# Fitting a minibinder to an FeS cluster biogenesis protein

How does a small helical protein cover a greasy patch while satisfying the polar groups around it? That is the problem posed by this site on an FeS cluster biogenesis domain-containing protein. A helix and nearby strands offer nonpolar side chains, while the surrounding loops present acidic residues and exposed backbone, which are costly to bury without a partner.

Target sequence: MLNIKFTDNAVDYLKRREILDKILILITDDGGGKYSIQGGSCSMGAHFSIIWLDKVDPDYPVKIANEQNVKIYTSDFDKTMLGPNMVMDYNAGSLSLSSDEGLLDGSVDIGNGAALLKANKNVQMGINRQC

Starting minibinder, 92 residues: SDVYEKYRDKLADKGIRILRVLAIHLLRGLSKEKLYKLADIFERGREELKAASREQRAEVFRKYAEELFAVAGVSDEQEKESLIAGIAQHVN

Predicted complex (target, then binder):
């Protein structure tokens, strides 16, 4: 079962951003998806994003279990790229995501899903390649 | 003298993390069919790396990295070397 722990620091940060009560999705940000923040960057590192929404997205039906009552989901594809027993923490201005398999991303981005859908409207219909 | 031997110790210690980054990097521009093939390769590689002894991990990594390259259409050896080296140097 896919699970995550939000530390107290992470919960406090999500509260300050006013998204703690939103629908969240955790995605692999490969630069080409409908919620990509990086816009097809040539970055060498793995990158993951938290995207907030006002309502569920049926493309992301996989619930991520947690004790903090955060409504957070992902896709079957993204589940493969994630790891077991994840931890989301906030330190020194950065969200970090780790798992039993080690650090996944030391600088997780947060994005407004509605805004990103508008900005990335052609990603689903065409190739968004960079480099 | 090949890239997998050059980074043997790092692949043994951080193979799953490096393989994940490689897989995510290679996703860009792939058709949906190939995305699922790549995800399957990564999952099998993750499980075999968990099961392998430290001495075997570089060879297991090479096997699955080459499968990822094949799905992604990366055949140039210099490009493979640059990707592996770049990711291995980036992962600390």
């Amino acid at each position: 079962m896919l699970n995550i722990k939000f530390t107290d620091n992470a919960v406090d940060y999500l509260k300050r951003r006013e998204i703690l009560d939103k629908i969240l999705i955790l995605i692999t940000d490969d630069g080409g998806g409908k919620y990509s923040i990086q816009g097809g960057s040539c970055s060498m590192g793995a990158h993951f994003s938290i995207i907030w929404l006002d309502k569920v997205d049926p493309d992301y039906p996989v619930k991520i279990a947690n004790e903090q009552n955060v409504k957070i989901y992902t896709s079957d594809f993204d589940k493969t790229m994630l790891g077991p027993n994840m931890v989301m923490d906030y330190n020194a201005g950065s969200l970090s995501l780790s798992s039993d398999e080690g650090l996944l991303d030391g600088s997780v981005d947060i994005g407004n899903g509605a805004a990103l859908l508008k900005a990335n409207k052609n990603v689903q219909m065409g190739i968004n390649r960079q480099c | 003298s090949d890239v997998y031997e050059k980074y043997r110790d790092k692949l043994a210690d951080k193979g799953i993390r490096i393989l994940r980054v490689l897989a995510i990097h290679l996703l860009r521009g792939l058709s949906k069919e190939k995305l699922y093939k790549l995800a399957d390769i990564f999952e099998r590689g993750r499980e075999e790396l968990k099961a392998a002894s430290r001495e075997q991990r570089a060879e297991v990594f090479r096997k699955y990295a080459e499968e990822l390259f094949a799905v992604a259409g990366v055949s140039d050896e210099q490009e493979k070397e640059s990707l592996i080296a770049g990711i291995a140097q980036h992962v600390n």

All structures and binding effects here are computed estimates, and none has been tested by experiment. Each variant is built on the best design so far, the incumbent, and compared with it.

## 1. R20E

Q: What happens when the binder's Arg20, in helix 1, becomes glutamate?

A: The variant is strongly disfavored by the calculation. Arg20 forms a salt bridge with target Glu101, hydrogen-bonds to the Met81 backbone and rests against Leu104. The variant cannot be placed reliably, probably because glutamate cannot donate that hydrogen bond and would repel Glu101.

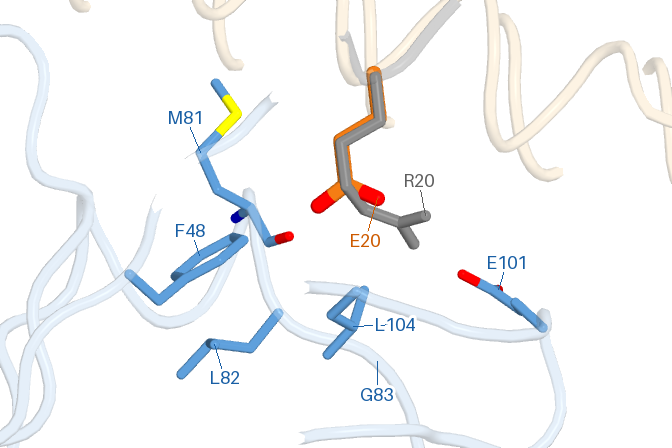
R20E overlaid on the incumbent's pose, with the old side chain gray, the new one orange, and target residues including Met81, Glu101 and Leu104 blue. These views use one predicted model apiece and draw its polar contacts as dashes; the text goes by what most predictions agree on, which may be fewer bonds.

## 2. A39E

Q: How does glutamate fare in place of Ala39, in binder helix 2?

A: It comes out behind in the prediction. Alanine sits against target Phe77 and Thr80. The new binding geometry is uncertain, but a larger, charged group plausibly suits this close, mostly nonpolar contact poorly.

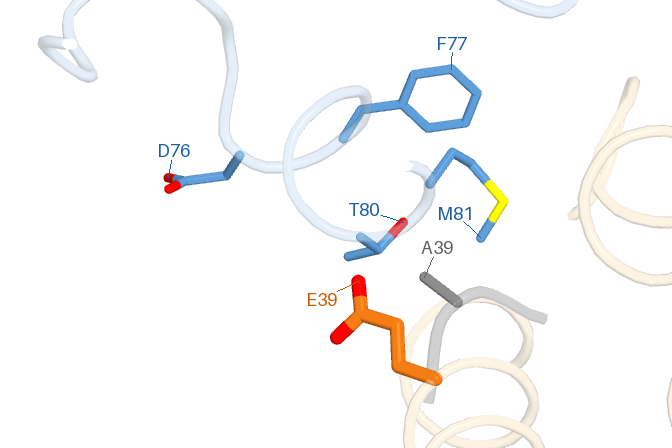
A39E beside target Asp76, Phe77, Thr80 and Met81.

## 3. I24F

Q: What does phenylalanine do in place of Ile24, in binder helix 1?

A: It gives a poorer predicted binder. Isoleucine nestles among target Thr28, Phe48 and Met81, whereas the variant has no dependable docking arrangement. The ring is also hydrophobic, so shape is the likelier problem.

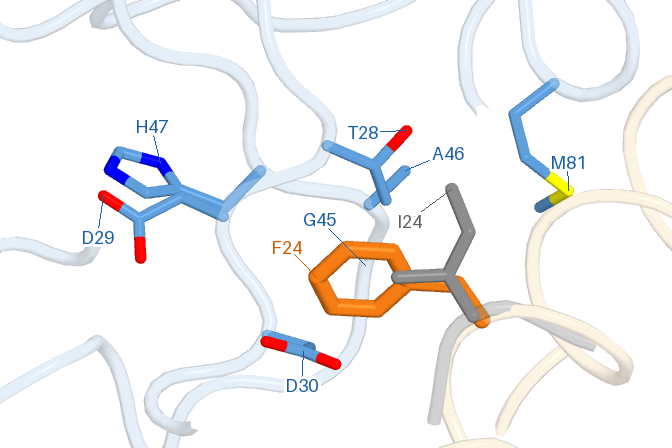
I24F near target Thr28, Ala46 and Met81.

## 4. L30A

Q: Does trimming Leu30, in a binder loop, to alanine matter?

A: The mutation is predicted to be harmless but brings no clear gain, so it is not kept. Neither side chain touches the target consistently. Nearby, target Asp30 trades contact with binder Leu27 for packing against binder Arg28.

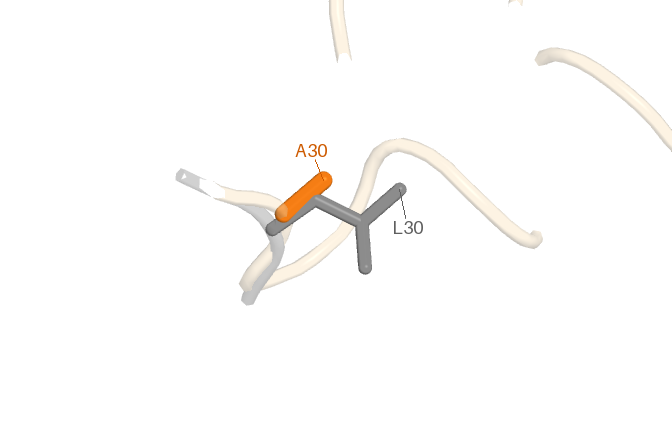
L30A, with no target residue close enough to draw.

## 5. F42I

Q: What follows when Phe42, in binder helix 2, becomes isoleucine?

A: The variant falls far behind in the prediction. The ring lies against target Thr80 and Met81, and without it the model cannot settle on a complex. A shorter, branched side chain may be unable to cover the same surface.

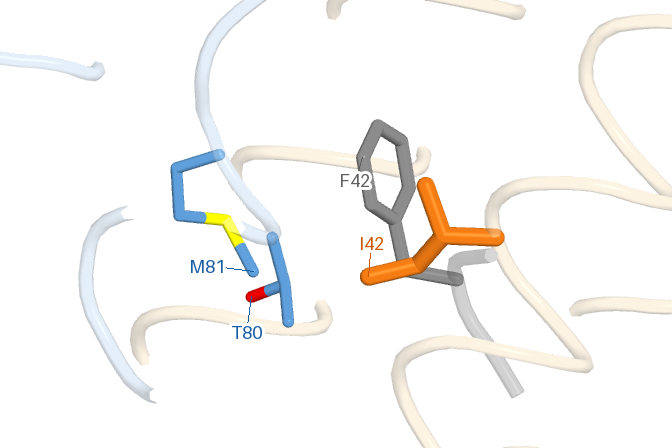
F42I next to target Thr80 and Met81.

## 6. R46T

Q: How does threonine compare with Arg46, in binder helix 2?

A: The calculation disfavors it. Arginine hydrogen-bonds to the backbone of target Thr80 and Leu82, and both packs against Glu101 and pairs with its charge. The variant's placement is unclear, but threonine seems unable to span these partners.

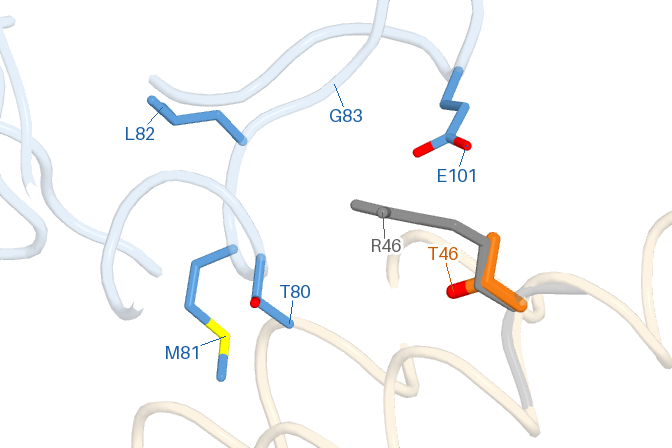
R46T overlaid on the incumbent's pose, near target Thr80, Leu82 and Glu101.

## 7. L27M

Q: What happens when Leu27, in binder helix 1, becomes methionine?

A: The variant is a better predicted binder and becomes the incumbent. Leucine touches target Asp30 and Phe77, while methionine touches Phe77 and Met81, suggesting that its flexible, unbranched chain follows the nonpolar patch better.

Other contacts shift too. Binder Leu35 and Tyr36 now meet target Phe77, and binder Ile24 reaches target Ala46. Meanwhile, binder Arg28 loses its hydrogen bond to the target's Asp30 backbone, and binder Phe42 loses contact with target Thr80.

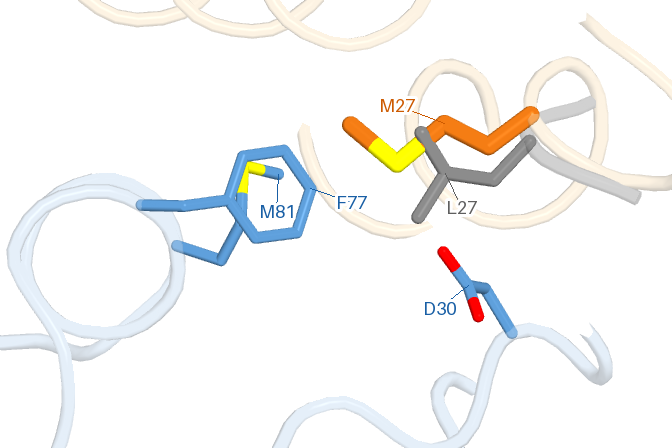
L27M among target Asp30, Phe77 and Met81.

## 8. I24L

Q: How does leucine, an isomer of the binder's Ile24, fare in its place?

A: It is predicted to be harmful. Both residues touch target Thr28, Ala46, Phe48 and Met81, so the contacts do not explain the difference. Taken with I24F, the result suggests a preference for isoleucine's particular shape.

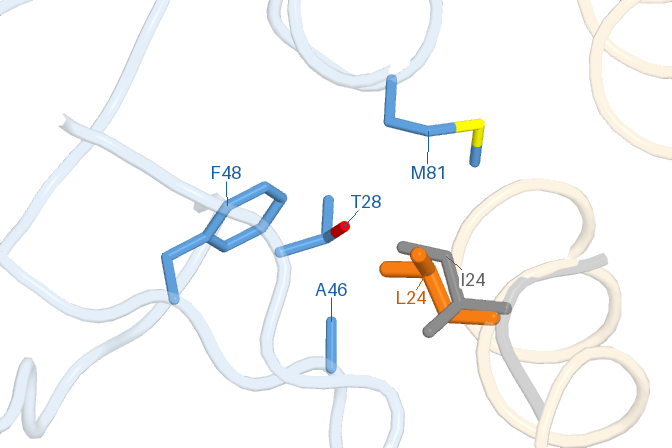
I24L among target Thr28, Ala46, Phe48 and Met81.

## 9. E43I

Q: What comes of replacing Glu43, in binder helix 2, with isoleucine?

A: The variant comes out behind in the prediction. Glutamate only grazes target Thr80, yet the complex becomes uncertain with isoleucine there. So faint a contact offers no clear explanation.

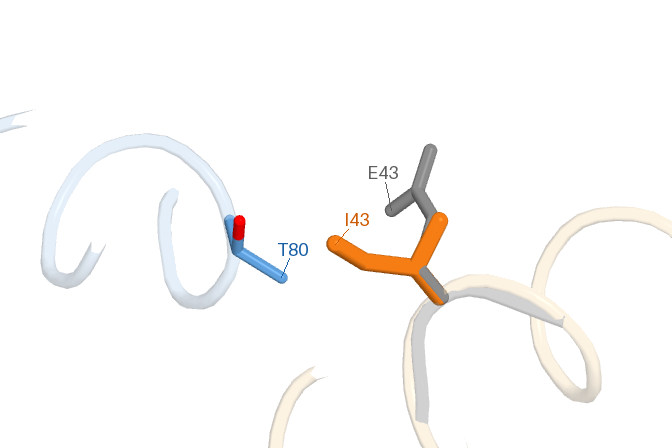
E43I overlaid on the incumbent's pose, beside target Thr80.

## 10. F42E

Q: What if the binder's Phe42 becomes glutamate?

A: This is a far poorer predicted binder. In the incumbent the ring leans on target Met81, while the variant finds no convincing position. A carboxylate is probably costly to strip of water beside that nonpolar side chain.

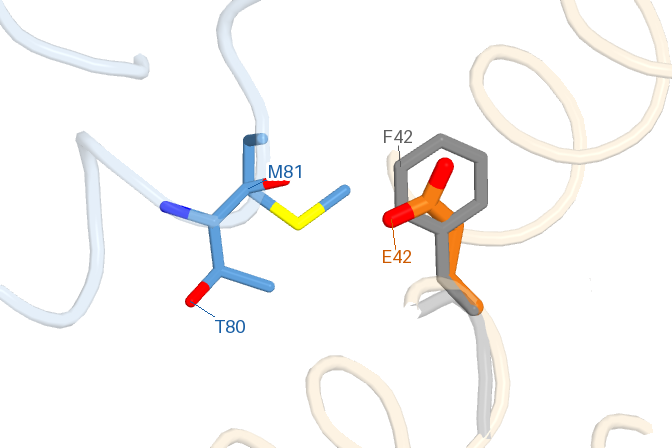
F42E overlaid on the incumbent's pose, near target Thr80 and Met81.

## 11. F42L

Q: And what if Phe42 becomes leucine?

A: The calculation strongly disfavors this too. No trustworthy arrangement replaces the ring's contact with target Met81. Since leucine and isoleucine are both nonpolar, the position appears to need phenylalanine's size or flat face as well as its greasiness.

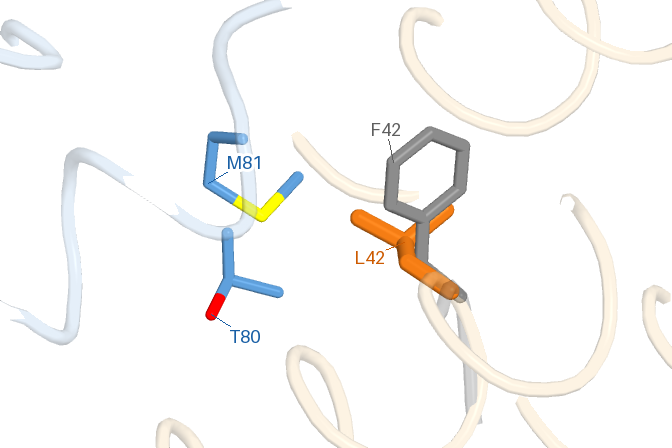
F42L overlaid on the incumbent's pose, near target Thr80 and Met81.

## 12. R46W

Q: How does tryptophan fare in place of the binder's Arg46?

A: It is predicted to be very harmful, and the binding geometry is unresolved. Tryptophan has no charge to offer target Glu101, and its rigid rings probably cannot reproduce arginine's hydrogen bonds to the Thr80 and Leu82 backbone.

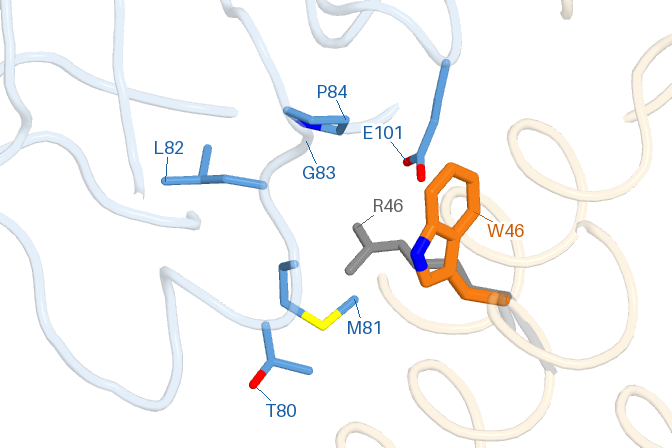
R46W overlaid on the incumbent's pose, near target Thr80, Leu82, Pro84 and Glu101.

## 13. R46K

Q: What about changing Arg46 to lysine, which is also positive?

A: The variant lands far behind in the prediction, with no reliable placement. Lysine could in principle pair with target Glu101, so charge alone seems insufficient. Arginine's broad guanidinium group donates hydrogen bonds in several directions, which may let it hold that acid and the target backbone together.

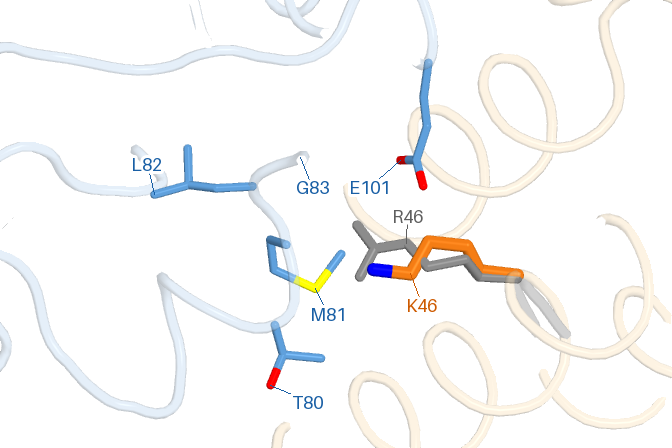
R46K overlaid on the incumbent's pose, near target Thr80, Leu82 and Glu101.

## 14. M27Y

Q: What does tyrosine do in place of the binder's Met27?

A: It makes a much poorer predicted binder. Methionine fits against target Phe77 and Met81, whereas the tyrosine complex is too uncertain to interpret. A bulky, rigid ring may lack the adaptability that this spot seems to reward.

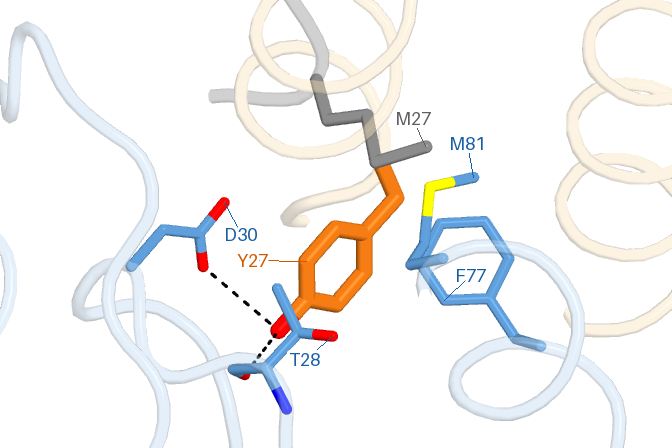
M27Y near target Thr28, Asp30, Phe77 and Met81.

## 15. R17Q

Q: What follows when Arg17, in binder helix 1, becomes glutamine?

A: The variant is strongly favored by the calculation, and R17Q joins L27M in the incumbent. Arginine hydrogen-bonds to the backbone of target Leu103 and packs against that residue, while glutamine keeps only the hydrogen bond. A shorter, neutral side chain may make this bond at lower cost, though the contacts do not explain so large a gain.

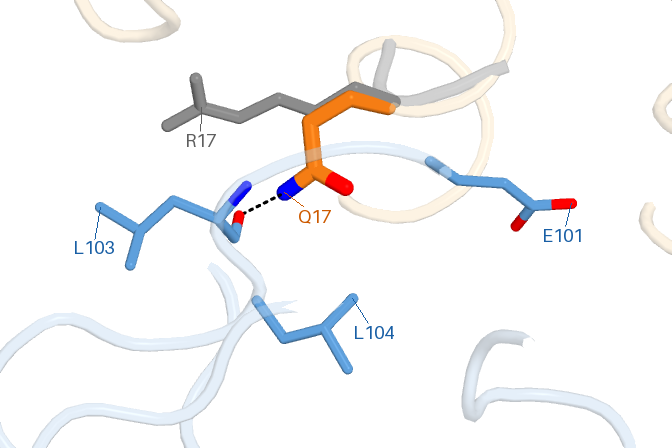
R17Q beside target Glu101, Leu103 and Leu104.

## 16. L35K

Q: How does lysine compare with Leu35, in binder helix 2?

A: It comes out ahead in the prediction and is carried forward. Leucine touches target Phe77. Lysine keeps that contact and adds packing and a salt bridge with Asp30, so its hydrocarbon stem and charged tip appear well matched to the edge of the greasy patch.

Elsewhere, binder Met27 gains contact with target Asp30 and binder His90 with target Met44, while binder Arg28 loses contact with target Arg129.

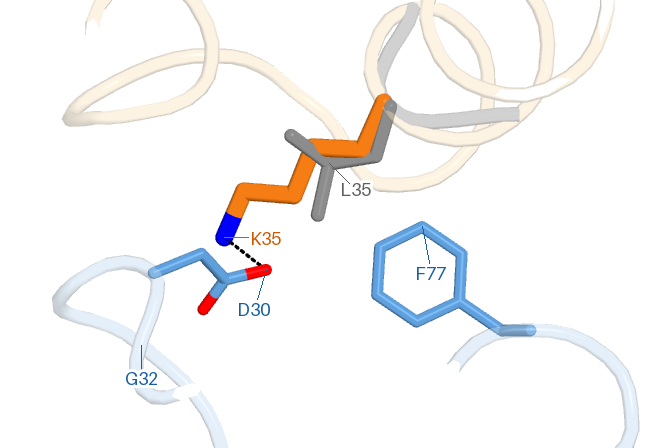
L35K near target Asp30, Gly32 and Phe77.

## 17. I16K

Q: How does lysine compare with Ile16, in binder helix 1?

A: The calculation disfavors it, and the incumbent stays. Both side chains rest against target Glu101, but lysine forms no salt bridge, and binder Arg46 loses its packing there. With binder Arg20 and Arg46 already serving that acid, another positive charge may simply crowd them.

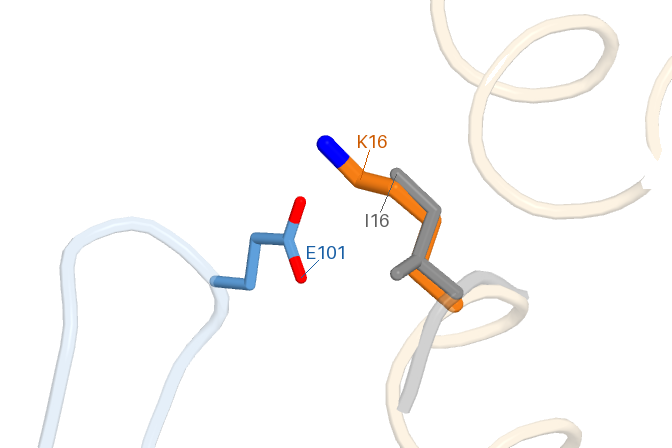
I16K beside target Glu101.

## What this target wants from a binder

The best design carries R17Q/L27M/L35K. It is a far better predicted binder than the start, and its interface is modeled with confidence.

Final sequence: SDVYEKYRDKLADKGIQILRVLAIHLMRGLSKEKKYKLADIFERGREELKAASREQRAEVFRKYAEELFAVAGVSDEQEKESLIAGIAQHVN

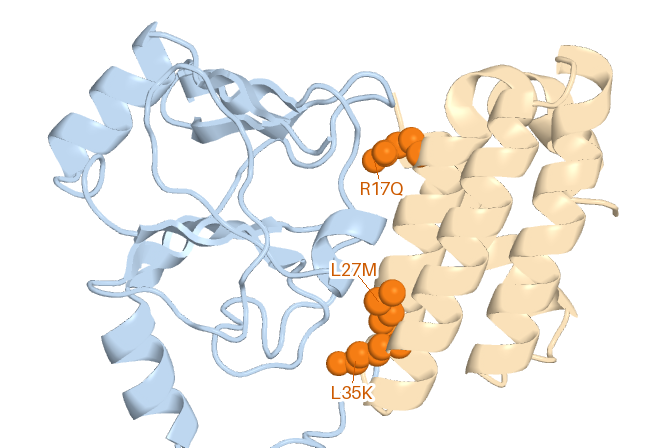
The final complex, with the target pale blue, the binder pale orange and the R17Q/L27M/L35K side chains as orange spheres.

Over the target's Phe48, Phe77 and Met81, the predictions favor nonpolar binder residues of specific shapes: branched Ile24, flexible Met27, small Ala39 and aromatic Phe42. Binder Tyr36 adds contact with target Phe77, and binder Ile87 and His90 meet target Met44, though no variant tests those three positions.

Around this patch, the predictions favor polar side chains with well-placed partners. Binder Arg20 and Arg46 each link target Glu101 to the target's backbone. Binder Gln17 offers a neutral hydrogen bond to the backbone of target Leu103, and binder Lys35 spans target Phe77 and Asp30.

The calculations argue against glutamate at binder positions 20, 39 and 42, the aromatic replacements tried at 24 and 27, lysine at 16 and isoleucine at 43. Even the conservative mutations I24L, F42L and R46K are predicted to be harmful, which suggests that a side chain must match this site in shape and hydrogen-bonding geometry as well as in charge or greasiness.